# An antibody Fv against a Propionibacterium cupin domain protein

The binder covers a mixed surface on a cupin domain protein from Propionibacterium. It takes in the N-terminal segment, hydrophobic side chains on several strands, a serine- and threonine-rich loop bearing an arginine, and a scattering of aspartates.

Target sequence: MGDGQTTRTENVVRTGIVAELPLVAESIVSRILVDNDLLQVTQFTFGAGQTLSEHTSSRAAVVQVLEGELVFRLNGEDNLLRAGDCLYMAPDTPHSVRAETDCRMALVLVDPQG

Starting Fv: VH: QVQLQESGPGLVKPSETLSLTCTVSGFTYIDDEDHWVRQAPGKGLEWLGVIFFFGSTAYNTPFTSRLTISVDTSKNQFSLKLSSVTAADTAVYYCARASWWYFEHWGQGTLVTVSS VL: EIVLTQSPDFQSVTPKEKVTITCRASQSVGSSLHWYQQKPDQSPKLLIKHANQLVSGIPSRFSGSGSGTDFTLTINSLEAEDAATYYCQQSFGRPLTFGQGTKLEIK

The predicted pose of the binder on its target:
Amino acid sequence: MGDGQTTRTENVVRTGIVAELPLVAESIVSRILVDNDLLQVTQFTFGAGQTLSEHTSSRAAVVQVLEGELVFRLNGEDNLLRAGDCLYMAPDTPHSVRAETDCRMALVLVDPQG
Amino acid sequence: QVQLQESGPGLVKPSETLSLTCTVSGFTYIDDEDHWVRQAPGKGLEWLGVIFFFGSTAYNTPFTSRLTISVDTSKNQFSLKLSSVTAADTAVYYCARASWWYFEHWGQGTLVTVSS
Amino acid sequence: EIVLTQSPDFQSVTPKEKVTITCRASQSVGSSLHWYQQKPDQSPKLLIKHANQLVSGIPSRFSGSGSGTDFTLTINSLEAEDAATYYCQQSFGRPLTFGQGTKLEIK
Repeated sequence: MGDGQTTRTENVVRTGIVAELPLVAESIVSRILVDNDLLQVTQFTFGAGQTLSEHTSSRAAVVQVLEGELVFRLNGEDNLLRAGDCLYMAPDTPHSVRAETDCRMALVLVDPQG
Repeated sequence: QVQLQESGPGLVKPSETLSLTCTVSGFTYIDDEDHWVRQAPGKGLEWLGVIFFFGSTAYNTPFTSRLTISVDTSKNQFSLKLSSVTAADTAVYYCARASWWYFEHWGQGTLVTVSS
Repeated sequence: EIVLTQSPDFQSVTPKEKVTITCRASQSVGSSLHWYQQKPDQSPKLLIKHANQLVSGIPSRFSGSGSGTDFTLTINSLEAEDAATYYCQQSFGRPLTFGQGTKLEIK
């Protein structure tokens, strides 16, 4: 189940993910939920204090915070996101992430060429 | 500026494990996908599998029981282990990087020969 | 799995001529088809992505067309350096698959 592969023409329903992807102290854990030639959906958990160092994506990105609090640093500015908050990052936007609490987020990467 | 370089033994005995490492230098995107592709002498290209930025993997169906791809982010390396090799596994092995399931960057390739 | 069948397997071509290579997919792949050039003893090199998008740095004599199941790579005035084997590759579904290759030789 780790690859999440389907074609863009197939419907996908994923349930029970919170139970299958637990919060783990001092860790970042992820699971690809949907993966096709149009987009990829990945869910992450972060233990409090965990970080992802600065990186970028060649795809457009949408982040939805599902639980807890995350700080996204974009263009030198820190942006605190809480459950329910949303972030859009254009292709090639450098960013870094720090979990302020135990947290969970969904990441959607979209092929800008459609 | 992304460069990939395969390394590992060029000769492997039948039934043993083929082990290769790909060292990546240059910029890395979170959506980069690191792949292994092989090419038997005189034949076409065969996709083996992928490892994603966060460590998930997917393997081509014939290899699911024998193939392990792993990553060491502290060394900017990802690796291939193919167990129980036979002469049919003789090939040039390429590491390649994709962001969109097409391969923009390739290593130079390394020939692995399976022979007694 | 999605099978890609290229035609022809081999083609001997005169310089300056137009060359057409086809790739047929066993099922629709939309525009998720890509083309590579591989010269002897070298790694493959991406030429065309998403059926028709020329990669930066690739000469404009190369072009791609098609969607769904039928795709074409065109070299619009062959040069000696274009002697190589050409592969199509689909990314619509996993496993990722390549065509069997088309070898171009110069007369």

Every structure and outcome here is a prediction drawn from a modeled interface, and none is measured. Binder residues carry H: or L: for the heavy or light chain, and residues without a prefix belong to the target. Numbering runs sequentially along each chain. Each round is compared with the working design, the best variant up to that point.

## CDR-L3, CDR-H1 and CDR-H2

Round 1 makes L:Ser91Thr in CDR-L3, which is predicted to leave the binder holding the target about as tightly. Serine and threonine both only graze Asp37, so the added methyl group seems to have little to act on. Elsewhere H:Trp101 gains contact with Asp37, while H:Ala58 leaves Asp3 and hydrogen bonds to Gln5 and Gln113 drop out. The starting Fv remains the working design.

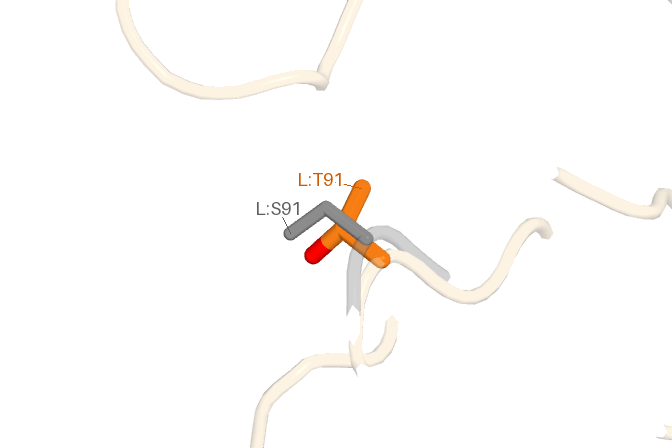
L:Ser91Thr, with the old side chain in gray and the new one in orange; target residues, blue in these close-ups, are too distant to be drawn here. Each close-up shows one of several predicted models, with close polar atoms joined by dashes; the description keeps to bonds found in a majority of the models.

Round 2 pairs H:Thr28Ala in CDR-H1 with H:Phe52Glu in CDR-H2, and together they disfavor binding in the model. The threonine only brushes His55, whereas the phenylalanine rests against Ile32 on a target strand. The variant cannot be placed reliably, so its contacts are unknown. A carboxylate is a poor partner for isoleucine and is the likelier cause, though the two mutations are not separated.

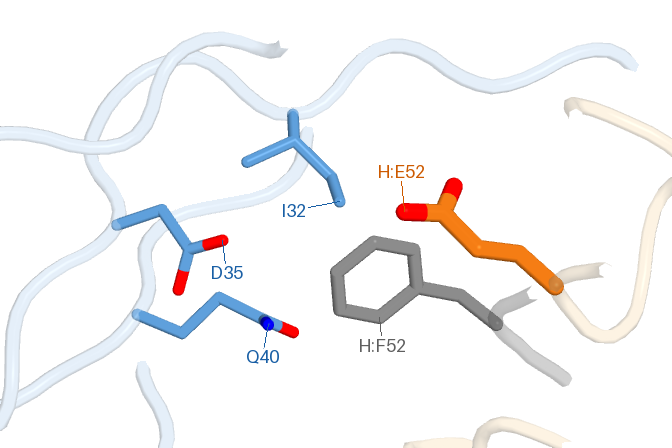
H:Phe52Glu beside target residues Ile32, Asp35 and Gln40.

In round 3, adding H:Ser56Phe in CDR-H2 and L:Arg94His in CDR-L3 is expected to make binding weaker. The serine sits just within reach of Ile32. The arginine lies along Gln5, hydrogen-bonds to it and forms a salt bridge with Asp35, which a shorter, mostly neutral histidine would struggle to keep. The phenylalanine might also crowd the strand, but without a dependable model of the complex the cost cannot be assigned.

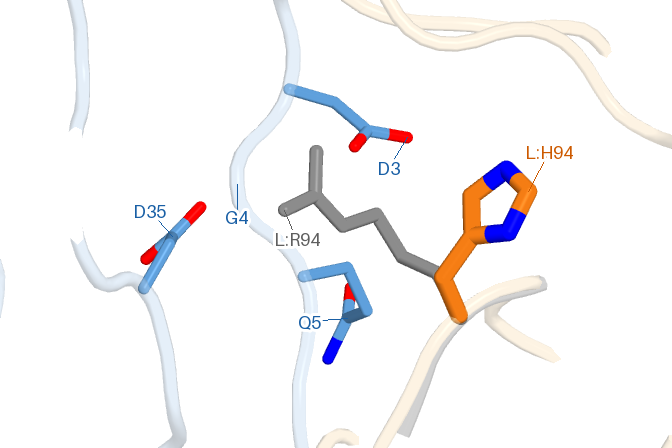
L:Arg94His laid onto the earlier design's pose, with target residues Asp3, Gly4, Gln5 and Asp35.

## The target's loops and Asp35

Round 4 introduces L:Ser32His into CDR-L1 of the working design and produces a predicted loss in binding. The serine hydroxyl hydrogen-bonds to Asp37 in a target loop. Where the histidine settles is uncertain, but its ring may be too large to make the same bond in the same space.

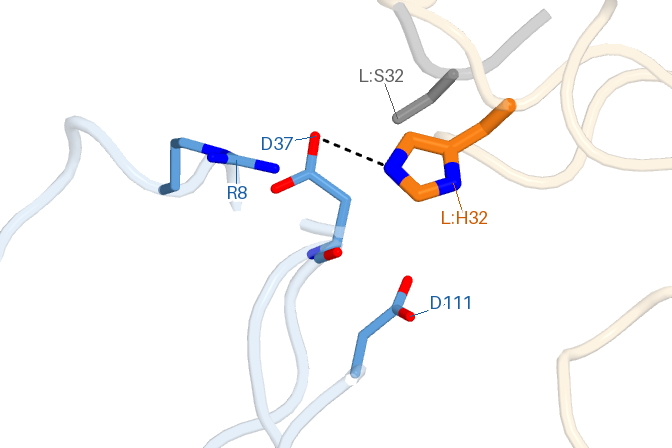
L:Ser32His with target residues Arg8, Asp37 and Asp111.

Round 5 makes L:Phe92Val in CDR-L3, which by prediction leaves the binder attached less tightly. The phenyl ring lies across Thr7, Arg8 and Thr9, a loop near the target's N-terminus. The variant yields no trustworthy arrangement, and a short, branched valine plausibly cannot cover that stretch.

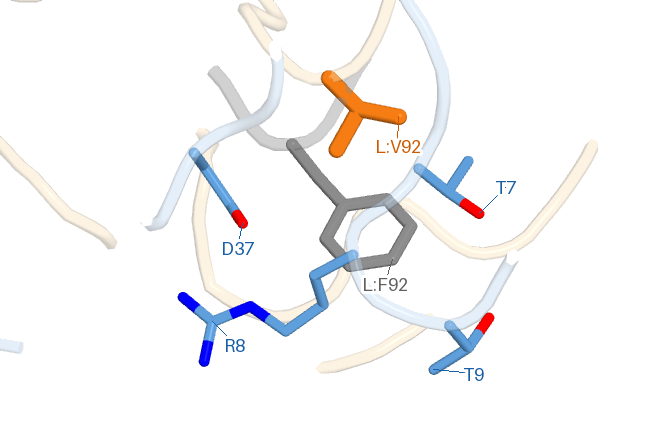
L:Phe92Val with target residues Thr7, Arg8, Thr9 and Asp37.

In round 6, H:Tyr29Ser within CDR-H1 is computed to disfavor binding. The tyrosine does two jobs: its ring covers Thr56, Ser57 and Ser58, and its hydroxyl reaches Asp92. Serine keeps a hydroxyl but has neither the surface nor the length. That is a likely explanation, although the mutant's position on the target is unresolved.

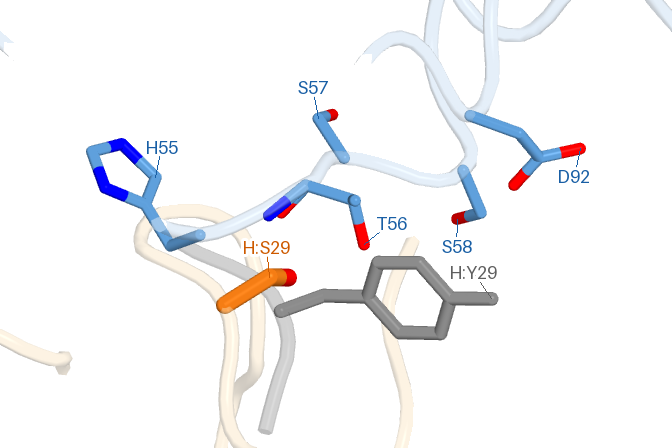
H:Tyr29Ser with the target's His55 to Ser58 loop and Asp92.

Round 7 adds L:Arg94Ser, which should weaken binding according to the model. The complex is again poorly defined, but serine cannot offer Asp35 a positive charge and has little length to lay against Gln5. This mutation stands alone, so it suggests that losing the arginine also contributes in round 3. The working design is still the starting Fv.

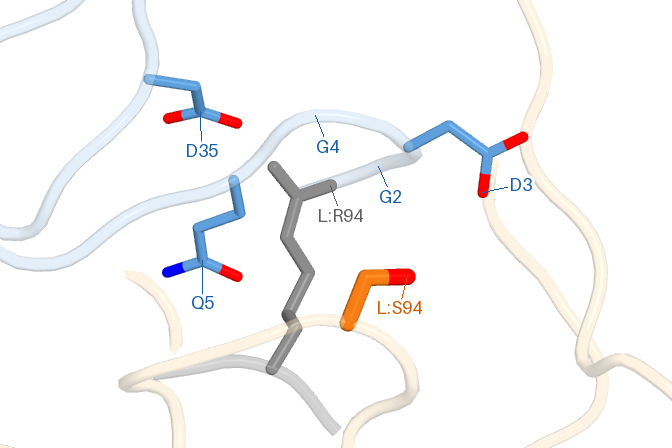
L:Arg94Ser with target residues Gly2 to Gln5 and Asp35.

## The N-terminal segment and the Ile32 strand

Introduced into CDR-H2 in round 8, H:Ala58Arg produces a predicted gain in binding. Both side chains touch Asp3, in a helical stretch at the target's N-terminus, but arginine brings a complementary charge, which probably accounts for the gain. H:Trp101 also picks up Asp37, while H:Phe27 leaves Thr56 and hydrogen bonds from H:Trp100 to Ser58 and from L:Arg94 to Gln5 lapse. H:Arg58 joins the working design.

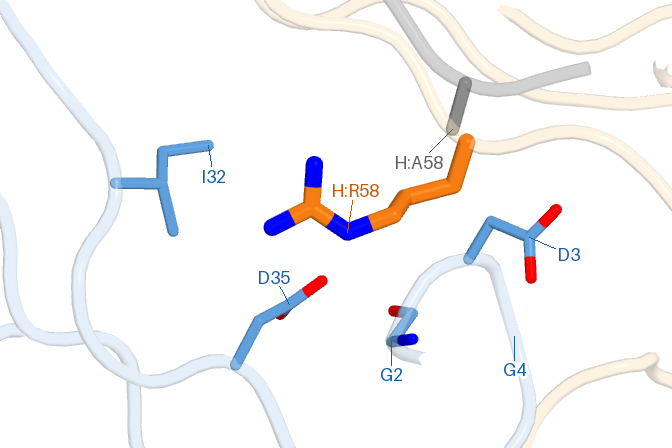
H:Ala58Arg with target residues Gly2, Asp3, Gly4, Ile32 and Asp35.

Round 9 combines L:His50Gln in CDR-L2 with L:Phe92Tyr, and the pair is expected to leave binding less tight. The histidine skims Asp111 and Gln113, and the glutamine skims only Asp111. The tyrosine stays against Thr7 and Arg8 and adds a hydrogen bond to Thr9. New heavy-chain contacts appear at Gly4, Thr56 and Arg59, while H:Tyr29 loses its packing against Asp92 and H:Trp101 against Asp37. These mixed changes do not explain the result, and neither mutation is kept.

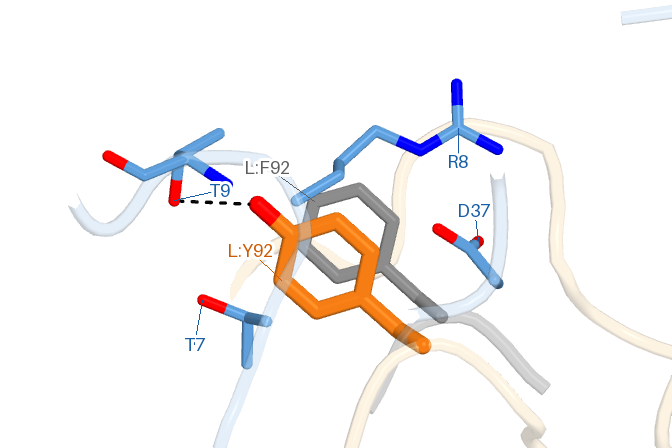
L:Phe92Tyr with target residues Thr7, Arg8, Thr9 and Asp37.

In round 10, H:Ser56Gln within CDR-H2 favors binding in the model. The serine contacts only Ile32. Glutamine extends along Arg31 and Ile32 and hydrogen-bonds to the backbone of Ser30 and Ile32, and H:Trp100 gains a hydrogen bond to Asp111. An amide can both donate and accept hydrogen bonds, which likely suits exposed strand backbone in a way that a short serine or the phenylalanine of round 3 cannot. H:Gln56 is carried forward with H:Arg58.

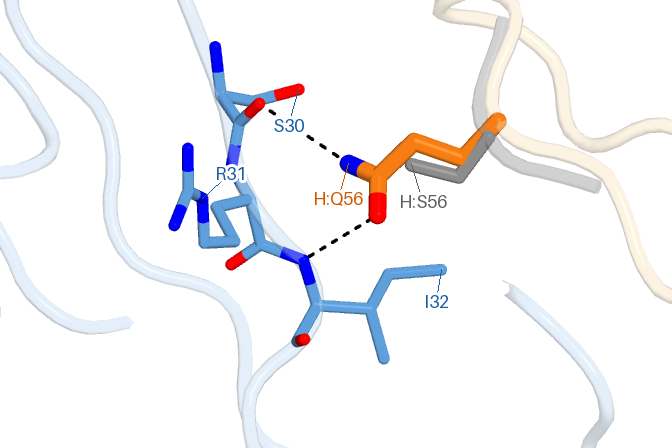
H:Ser56Gln with target residues Ser30, Arg31 and Ile32.

## The Arg59 loop and its acidic neighbors

In round 11, adding H:Asp31Leu in CDR-H1 and L:Ser32Leu is predicted to make binding far weaker. The aspartate hydrogen-bonds to Ser57 and Ser58, including the Ser58 backbone, and forms a salt bridge with Arg59. The serine bonds to Asp37. Leucine side chains can make none of these interactions, and no convincing bound structure emerges. Stripping partners from two polar sites probably explains the large drop, though the share of each is unknown.

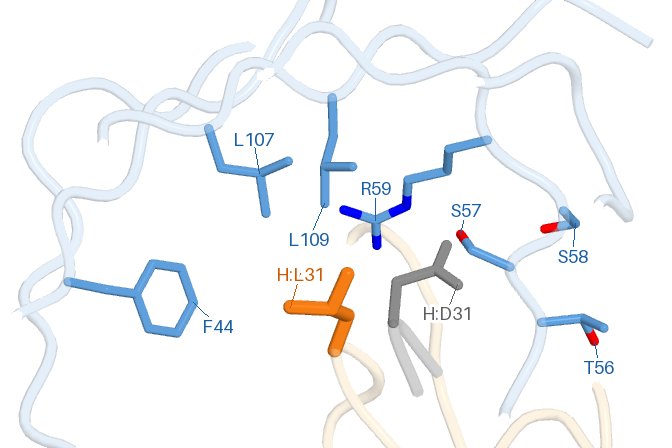
H:Asp31Leu with the target's Thr56 to Arg59 loop, Phe44, Leu107 and Leu109.

Round 12 brings H:Trp100Ser into CDR-H3 of the working design and produces a computed loss in binding. The tryptophan spans Asp37, Leu38, Leu39, Arg59 and Asp111, with hydrogen bonds to Asp111 and the Asp37 backbone. Serine hardly reaches Arg59 and Asp111, and neighboring H:Trp101 loses Asn36. Extra packing at Thr9, Asp35 and Ser58 apparently does not compensate, which suggests that this position needs a long side chain.

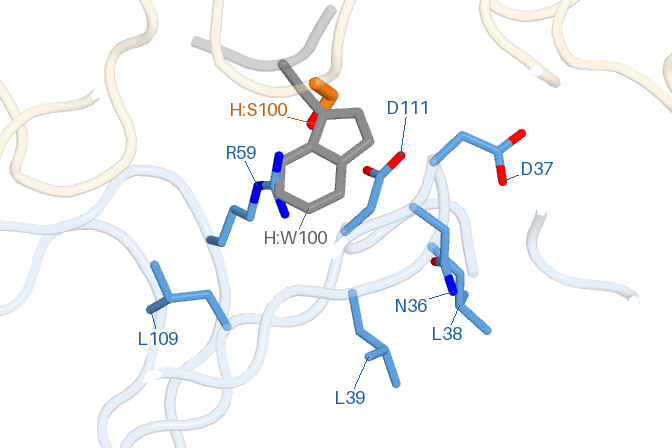
H:Trp100Ser with target residues Asn36 to Leu39, Arg59, Leu109 and Asp111.

Round 13 makes L:Gln53Ser in CDR-L2, which leaves predicted binding about as tight as before. The glutamine hydrogen-bonds to Gln113, while the serine has no lasting contact with the target. Gln113 lies in a loop at the C-terminus, where a bond may be worth little against competing water. The working design is unchanged.

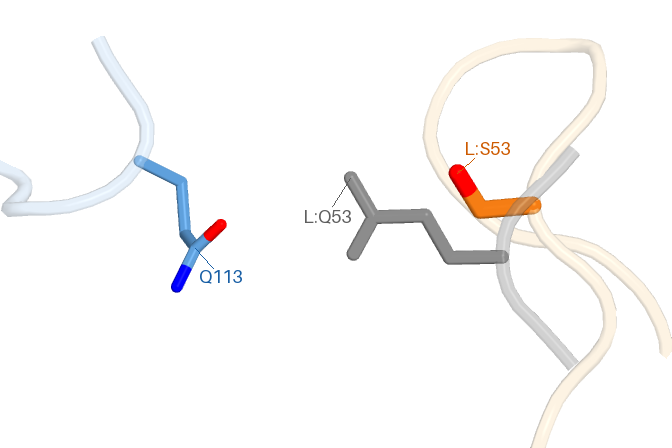
L:Gln53Ser with target residue Gln113.

In round 14, H:Trp100Arg and H:Trp101Arg within CDR-H3 strongly favor binding in the model. H:Arg100 gives up the tryptophan's contacts with Asp37, Leu38 and Leu39, but forms a salt bridge with Asp111 and a hydrogen bond to the Ser58 backbone. H:Arg101 stays against Asn36 and Asp37 and turns simple packing on Asp35 into a salt bridge. H:Phe27, H:Asp31 and H:Phe53 also gain packing on Thr56, Ser58 and His55, respectively.

Arginine seems to keep the reach that serine lacks at H:100 while matching the local negative charge, enough to outweigh the closeness of H:Arg100 to the target's Arg59. The credit belongs to the pair, and both enter the working design.

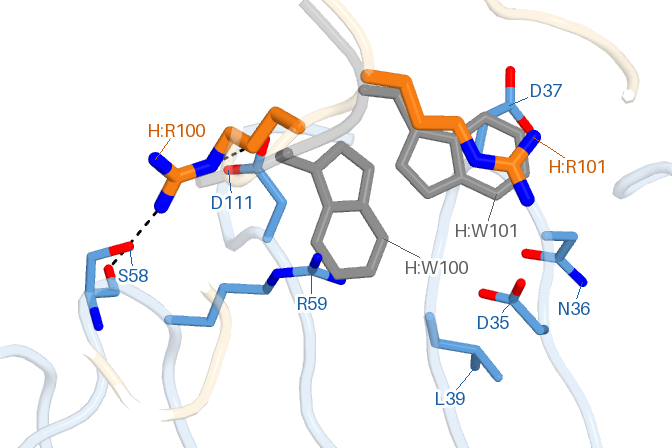
H:Trp100Arg and H:Trp101Arg with target residues Asp35 to Asp37, Leu39, Ser58, Arg59 and Asp111.

Round 15 adds H:Tyr29Ser to this newer background, where it is expected to make binding weaker. The serine hydrogen-bonds to the Thr56 backbone but loses the tyrosine's cover of Thr56 to Ser58 and its bond to Asp92. H:Ile30 loses its backbone pairing with Thr56 and its contact with Ser57, and H:Asp31 loses packing on Ser58, although contacts form elsewhere with Asp35, Arg59 and Gln113. The result agrees with round 6 and suggests that the ring helps seat its CDR-H1 neighbors. The tyrosine stays.

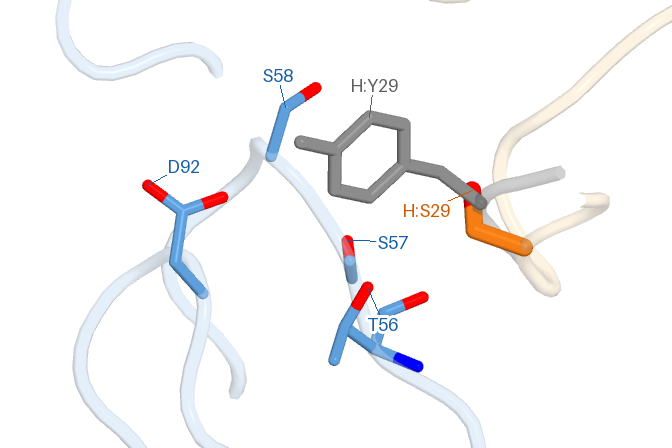
H:Tyr29Ser with target residues Thr56, Ser57, Ser58 and Asp92.

## The interface as a whole

The best design of the series carries H:Ser56Gln, H:Ala58Arg, H:Trp100Arg and H:Trp101Arg. It is predicted to bind far better than the starting Fv, and its interface is modeled with confidence.

Final Fv: VH: QVQLQESGPGLVKPSETLSLTCTVSGFTYIDDEDHWVRQAPGKGLEWLGVIFFFGQTRYNTPFTSRLTISVDTSKNQFSLKLSSVTAADTAVYYCARASRRYFEHWGQGTLVTVSS VL: EIVLTQSPDFQSVTPKEKVTITCRASQSVGSSLHWYQQKPDQSPKLLIKHANQLVSGIPSRFSGSGSGTDFTLTINSLEAEDAATYYCQQSFGRPLTFGQGTKLEIK

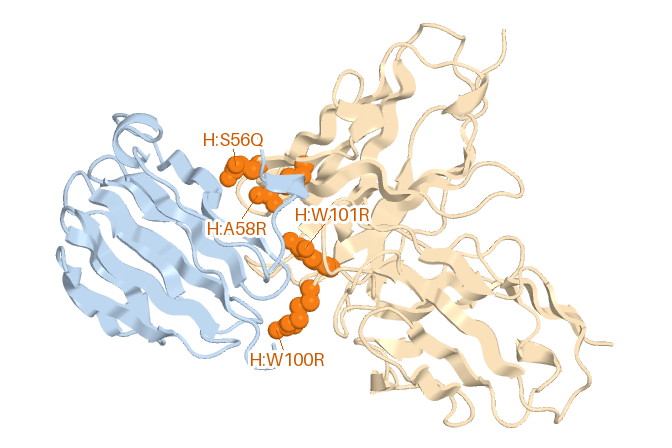
The whole final complex, with the target in pale blue, the binder in pale orange and the side chains that differ from the start as orange spheres.

The predictions favor long, positively charged side chains facing this target's aspartates: H:Arg58 at Asp3, H:Arg100 at Asp111, and H:Arg101 and L:Arg94 at Asp35. Charge matching is local, since the target's Arg59 pairs with acidic H:Asp31 and H:Glu33. Neutral polar groups appear to need the right length, with glutamine at H:56 reaching the Ile32 backbone and a small serine at L:32 meeting Asp37. Aromatic rings supply the packing, with H:Tyr29 on the Thr56 to Ser58 loop, H:Phe52 on Ile32 and L:Phe92 on Thr7 to Thr9. H:Phe54 covers Phe44 and Leu52, though no round tests it.

Modest changes at L:53 and L:91 make little computed difference. The predictions argue against shrinking H:29, H:100, L:92 or L:94, and against enlarging L:32. On the less direct evidence of paired mutations, they also disfavor an acid facing Ile32 and hydrophobic replacements for the polar partners of Asp37 and the Ser57 to Arg59 loop.